Student: A histidine on one of the target's helices marks this site, alongside other helices and some loops. The target is Activator of Hsp90 ATPase homologue 1/2-like C-terminal domain-containing protein, and the design is a 93-residue minibinder.

Target: MTDANAADPTEIRVDDFLPHPPAVVWRALTTPELLAQWLMPNDFAPVVGHHFTFRSAPIEATRFSGVTACEVLELREPELLVISWADASPENDMRTTVTFRLVAHDGGTRLSLVQAGFRADHQNDQLARKIMGGGWGGHLFRRLGEILDEGADVSPSSKP

Starting binder: MTAEEFIKRFLRIAREEYGITEKYNPIVEFDVNEDGDIAIFVMRVPLPGADPKDKKKMLRLVLHALKEDIDNPEKRDKAIRDLLDKAKEYLNQ

How do they meet?

Tutor: The binder's third strand runs across the site, touching that histidine, His139, while its second strand, third helix and loops add contacts nearby. Every structure and outcome here comes from prediction rather than measurement.

Student: The first trial changes binder Arg44 to Phe. On the second strand, this arginine sits near the like charge of target Arg143. What happens?

Tutor: It is a large predicted loss, so the starting design remains the current lead. The binder can no longer be placed with confidence, leaving no contacts to explain why.

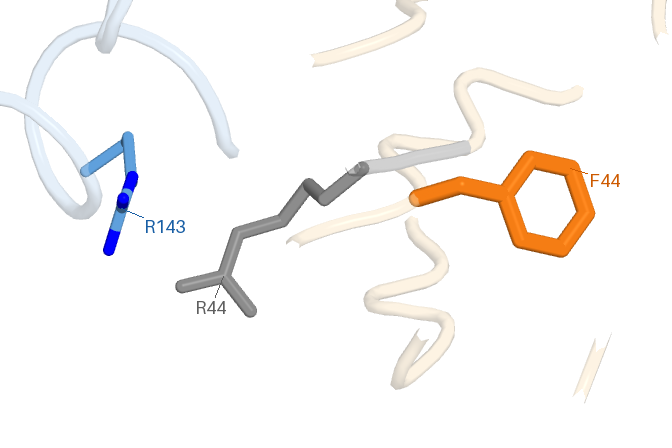
Binder Arg44 to Phe, with the old side chain gray, the new one orange and target Arg143 blue. These views use one predicted model apiece and draw its polar contacts as dashes; the discussion ignores those that don't recur across predictions.

Student: What about binder Val62 to Gln? This third-strand valine rests against target His139.

Tutor: Predicted affinity rises sharply, and this becomes the current lead. Gln62 contacts target Met40 and forms a backbone-to-backbone hydrogen bond with target Ala57. Binder Arg60 shifts a hydrogen bond from the backbone of target Trp38 to that of Leu39, and stops pressing against Arg143. Glutamine may let the strand settle better against the target's loops.

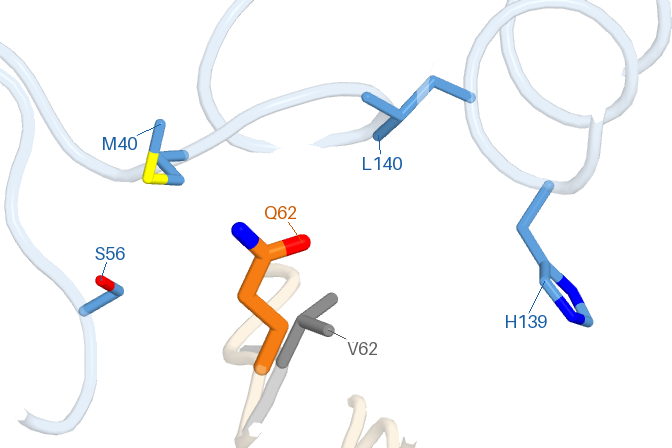
Binder Val62 to Gln, with target Met40, Ser56, His139 and Leu140.

Student: Binder Asp31, on the first strand, has no persistent target contact. How does Asp31 to Tyr fare?

Tutor: It ranks lower than the current lead. Tyr31 reaches target His139, which also gains a hydrogen bond from binder His64. However, binder Gln62 loses target Met40 and binder Leu63 loses target Ala57, so accommodating the ring may disturb the third strand.

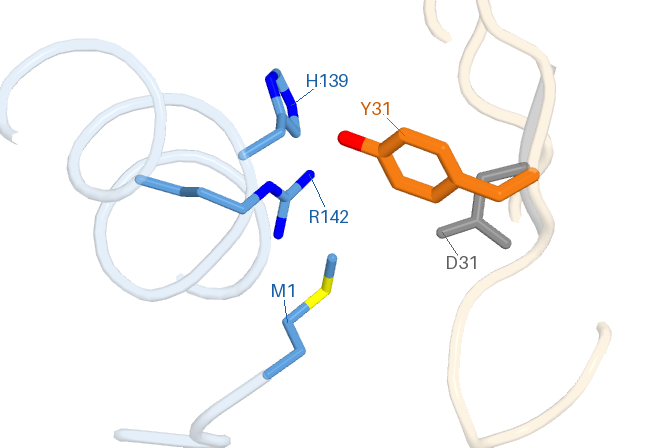
Binder Asp31 to Tyr, with target Met1, His139 and Arg142.

Student: The next trial pairs binder Arg44 to Gln with His64 to Met. Arg44 neighbors target Arg143, while His64, on the third strand, lies against target Ile59 and Ile131.

Tutor: The modelled interface deteriorates badly. Gln44 only grazes Arg143, and Met64 meets target Gly135 in place of the isoleucines. Packing on target Lys130 and Met40 also suffers. Leaving the hydrophobic isoleucines could be costly, but the effects of the two mutations cannot be separated.

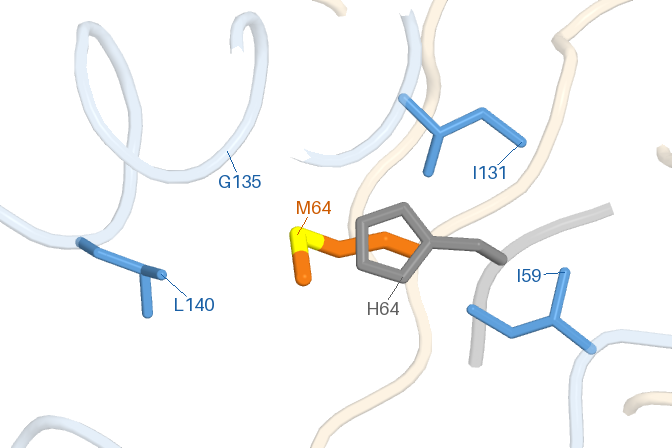
Binder His64 to Met, with target Ile59, Ile131, Gly135 and Leu140.

Student: And binder Gln62 to Arg with Leu63 to Val? Both third-strand residues contact target Ala57, and Gln62 also touches target Met40.

Tutor: The pair is strongly disfavored by the calculation, and no reliable binding arrangement emerges. A long, charged side chain beside a beta-branched one may fit poorly, though there are no contacts to confirm that.

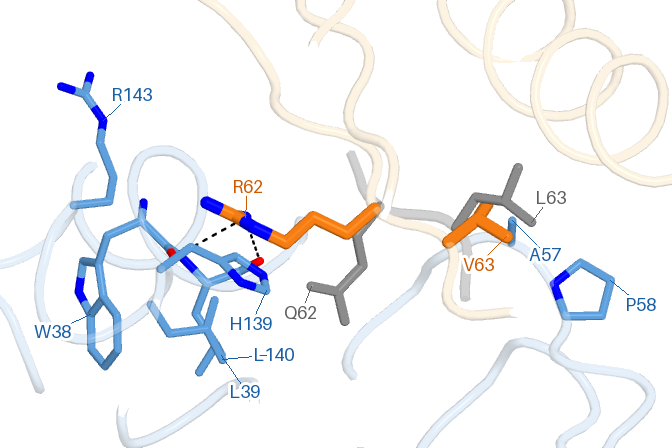
Binder Gln62 to Arg and Leu63 to Val, with target residues including Trp38, Ala57, His139 and Arg143.

Student: Binder Ile38, on the second strand, nestles against target Lys130 and Ile131. What does Ile38 to Tyr do?

Tutor: Predicted affinity falls steeply, and the binder's position becomes uncertain. Perhaps this spot accommodates a compact aliphatic side chain but lacks room for a ring with a polar tip.

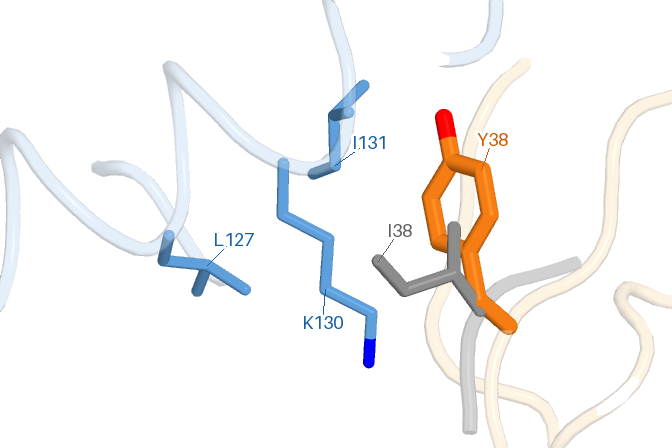
Binder Ile38 to Tyr, with target Leu127, Lys130 and Ile131.

Student: What about binder Leu91 to Arg, on the third helix? The leucine makes no lasting contact with the target.

Tutor: That ranks far lower. Arg91 finds no stable partner on the target either, and binder Asp35 loses its packing against target Lys130. The contacts explain little, though the leucine may support the binder's own fold.

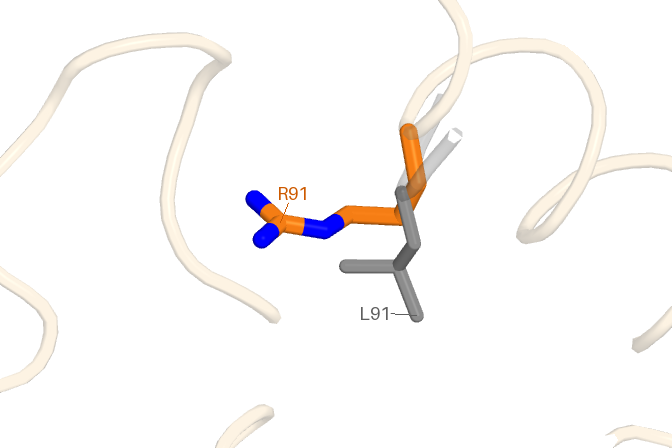
Binder Leu91 to Arg, with no target residue close enough to draw.

Student: Binder Arg44 to Asp reverses the positive charge near target Arg143. How does that compare?

Tutor: The result is a large predicted loss. Asp44 never settles against the target, and binder Gln62 loses its hold on target Met40 and Ala57, bonding to the backbone of target Leu39 instead. Since every variant replacing Arg44 fares poorly, the arginine may help position the binder's strands despite the nearby like charge.

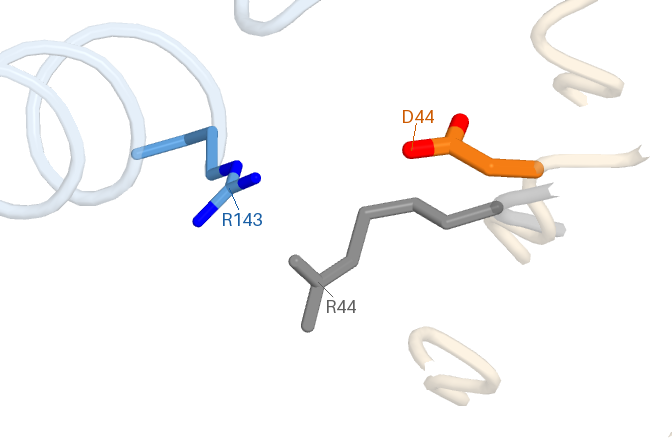
Binder Arg44 to Asp, with target Arg143.

Student: On the third helix, binder Asp82 touches target Pro58 and sits near the like charge of target Glu60. What follows from Asp82 to Met?

Tutor: The modelled interface deteriorates markedly. Met82 still touches Pro58, but binder Leu83 loses target Ala57, while binder Lys56 regains a contact with target Glu150. The helix may shift, although these changes hardly explain so large an effect.

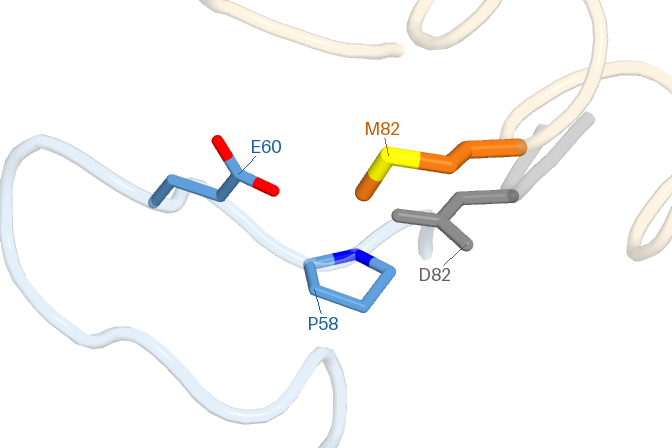
Binder Asp82 to Met, with target Pro58 and Glu60.

Student: And binder Lys23 to Asp, at a loop position with no regular target contact?

Tutor: Predicted affinity falls. Asp23 also makes no consistent contact, so the interface offers no explanation.

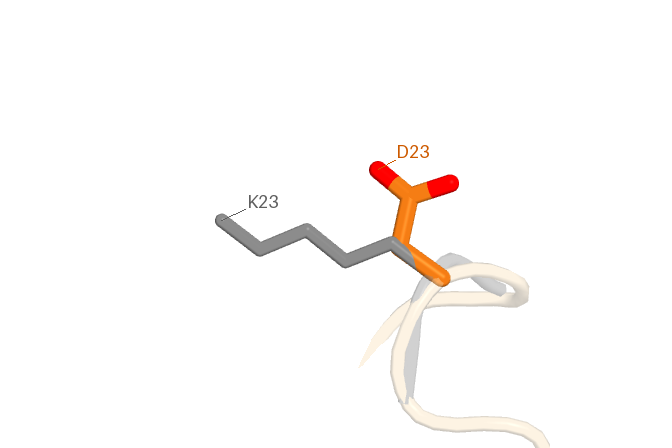
Binder Lys23 to Asp, with no target residue near enough to show.

Student: Binder Lys86, on the third helix, touches target Ser56 near the positive charge of target Arg55. How does Lys86 to Val do?

Tutor: It gives a predicted gain and joins Gln62 in the current lead. Val86 rests against Arg55, which also forms a salt bridge with binder Glu89. Removing the lysine probably eases repulsion and lets the arginine approach the helix.

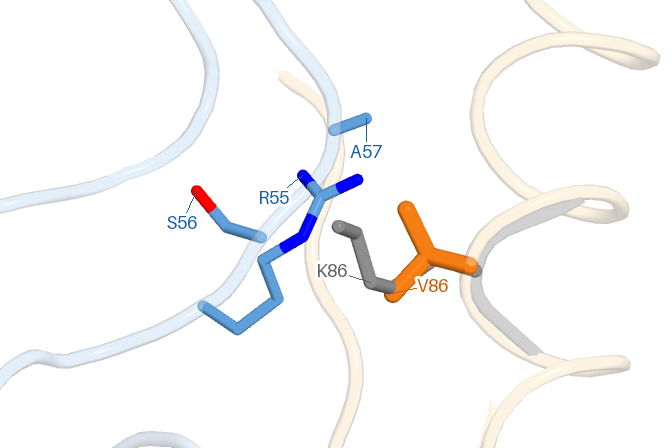
Binder Lys86 to Val, with target Arg55, Ser56 and Ala57.

Student: What happens with binder Leu63 to Val alone? The leucine lies against target Ala57.

Tutor: It ranks far below the current lead. Val63 keeps that contact, but neighboring binder His64 loses target Ile59. Valine branches close to the backbone, which may alter how this part of the strand sits.

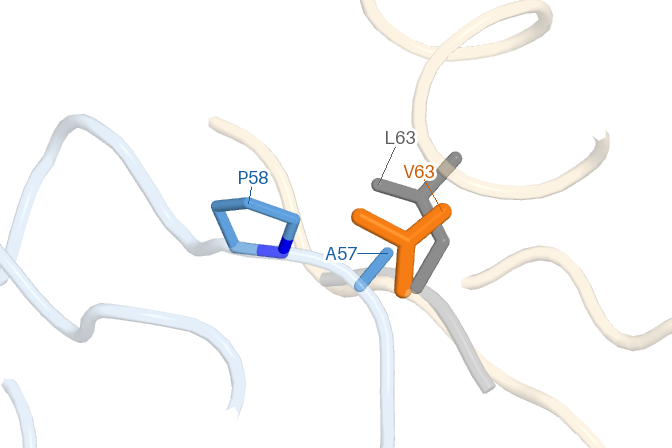
Binder Leu63 to Val, with target Ala57 and Pro58.

Student: Another trial combines binder Leu59 to Ala with Leu63 to Gly, both on the third strand. Leu59 contacts target Ala36 and Pro41, and Leu63 contacts target Ala57.

Tutor: The pair is favored by the calculation, and both mutations enter the current lead. Ala59 and Gly63 only brush Ala36 and Ala57, respectively. Binder Lys57 gains a salt bridge with target Glu33, while binder Arg60 loses target Gln37. Small, unbranched residues may let the strand seat differently, but neither mutation can be credited alone.

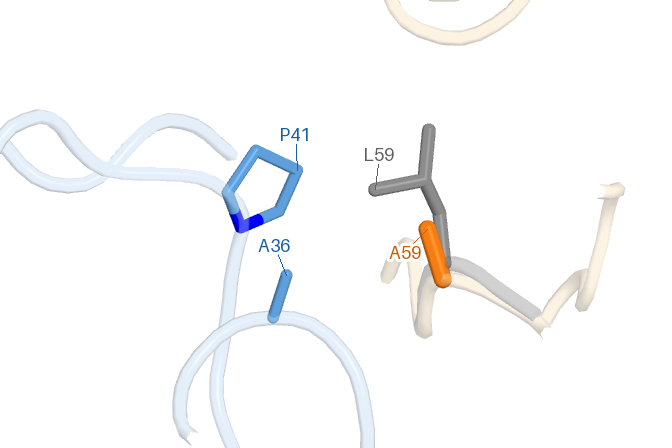
Binder Leu59 to Ala, with target Ala36 and Pro41.

Student: How about binder Gln62 to Ser with His64 to Phe? Gln62 engages target Met40 and Ala57, and His64 covers target Ile59 and Ile131.

Tutor: Predicted affinity is about the same, so the current lead stays. Ser62 keeps the backbone bond to Ala57 without the Met40 contact, Phe64 covers the same isoleucines, and binder Arg60 adds target Leu140. This suggests that a neutral polar residue at 62 and a ring at 64 preserve the fit, though opposing effects could be cancelling.

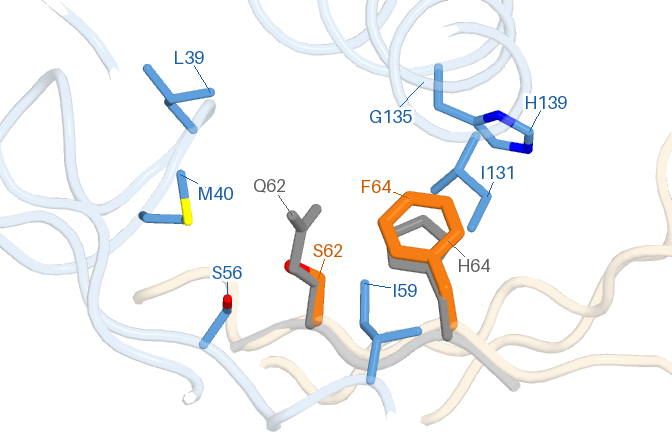
Binder Gln62 to Ser and His64 to Phe, with target residues including Met40, Ile59, Ile131 and His139.

Student: Binder Leu47 reaches from a loop to target Glu33 and Gln37. What does Leu47 to Met change?

Tutor: It ranks about level and is not carried forward. Met47 keeps those contacts, although binder Lys57 loses its salt bridge with Glu33. The similarly sized hydrophobic side chains seem to do much the same job.

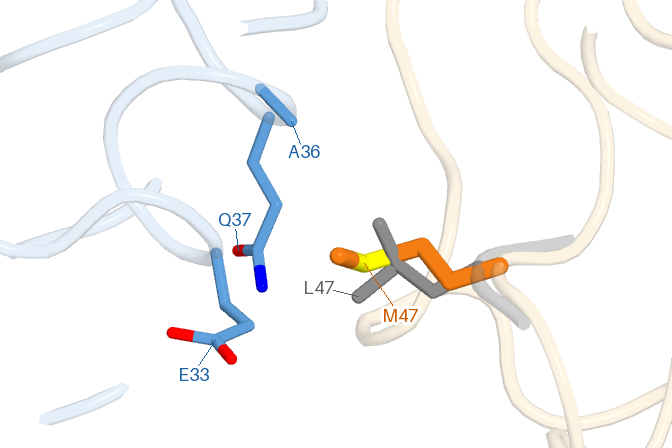
Binder Leu47 to Met, with target Glu33, Ala36 and Gln37.

Student: And binder Asp82 to Leu? The aspartate still touches target Pro58 near target Glu60.

Tutor: There is no clear predicted gain or loss, and Asp82 stays. Leu82 keeps the Pro58 contact, so removing the like charge appears to offer little. Its difference from methionine could reflect shape or the other mutations now in the current lead.

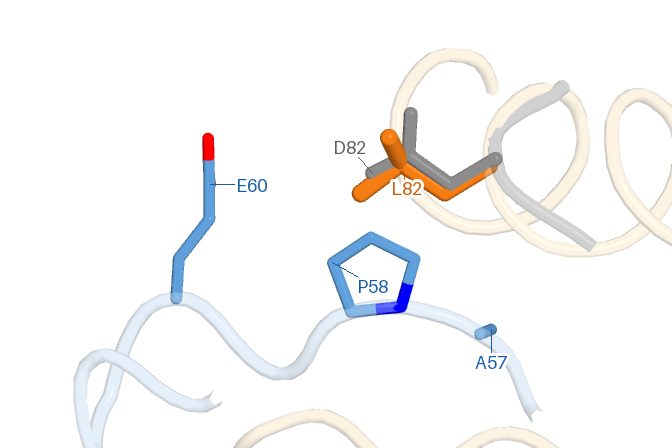
Binder Asp82 to Leu, with target Ala57, Pro58 and Glu60.

Student: What about binder Asp31 to Glu, lengthening a side chain that has no settled target contact?

Tutor: The ranking is essentially unchanged, and the mutation is not kept. Glu31 forms a salt bridge with target Arg142. The cost of shedding water and restraining flexible side chains may offset that attraction.

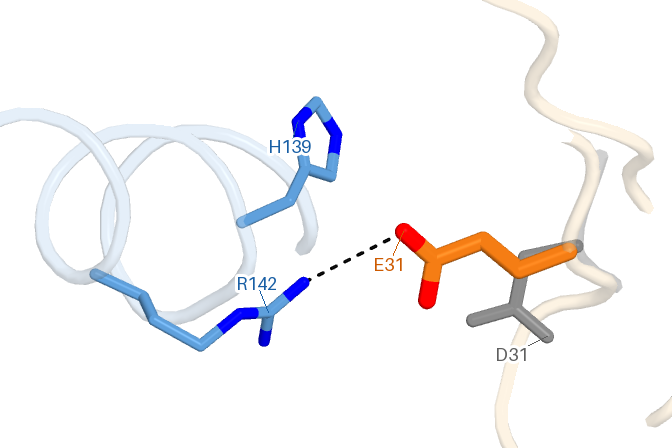
Binder Asp31 to Glu, with target His139 and Arg142.

Student: Which design comes out best overall?

Tutor: The one carrying Leu59 to Ala, Val62 to Gln, Leu63 to Gly and Lys86 to Val. It ranks far higher than the start, and its interface is predicted with confidence.

Final binder: MTAEEFIKRFLRIAREEYGITEKYNPIVEFDVNEDGDIAIFVMRVPLPGADPKDKKKMARLQGHALKEDIDNPEKRDKAIRDLLDVAKEYLNQ

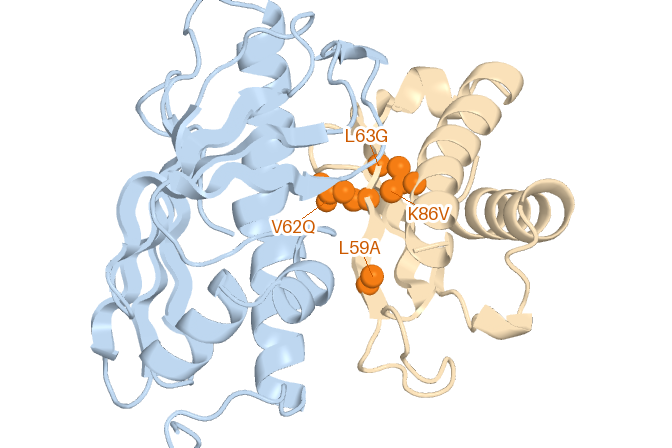
The whole final complex, with the target pale blue, the binder pale orange and side chains that differ from the start as orange spheres.

Student: So what does this target want from a binder?

Tutor: The predictions favor a third strand held by backbone hydrogen bonds, from binder Arg60 to target Ala36 and from binder Gln62 to target Ala57, with Arg60 also bonding to target His139. Along that strand, they favor a neutral polar residue at 62, small residues at 59 and 63 together, and a ring at 64 over target Ile59 and Ile131.

Around the strand, the preferred model has compact binder Ile38 against target Lys130 and Ile131, with binder Asp35 and Asp37 pairing with that lysine. Leucine or methionine serves at binder position 47, and uncharged binder Val86 and acidic Glu89 together receive target Arg55.

On the binder, the calculations argue against replacing Arg44, and against Tyr at 31 or 38, Val at 63 and Met at 82. They also disfavor Asp at 23 and Arg at 91, away from the interface. Removing a like charge or adding a salt bridge does not reliably raise predicted affinity, so each needs judging by how the whole modelled interface responds.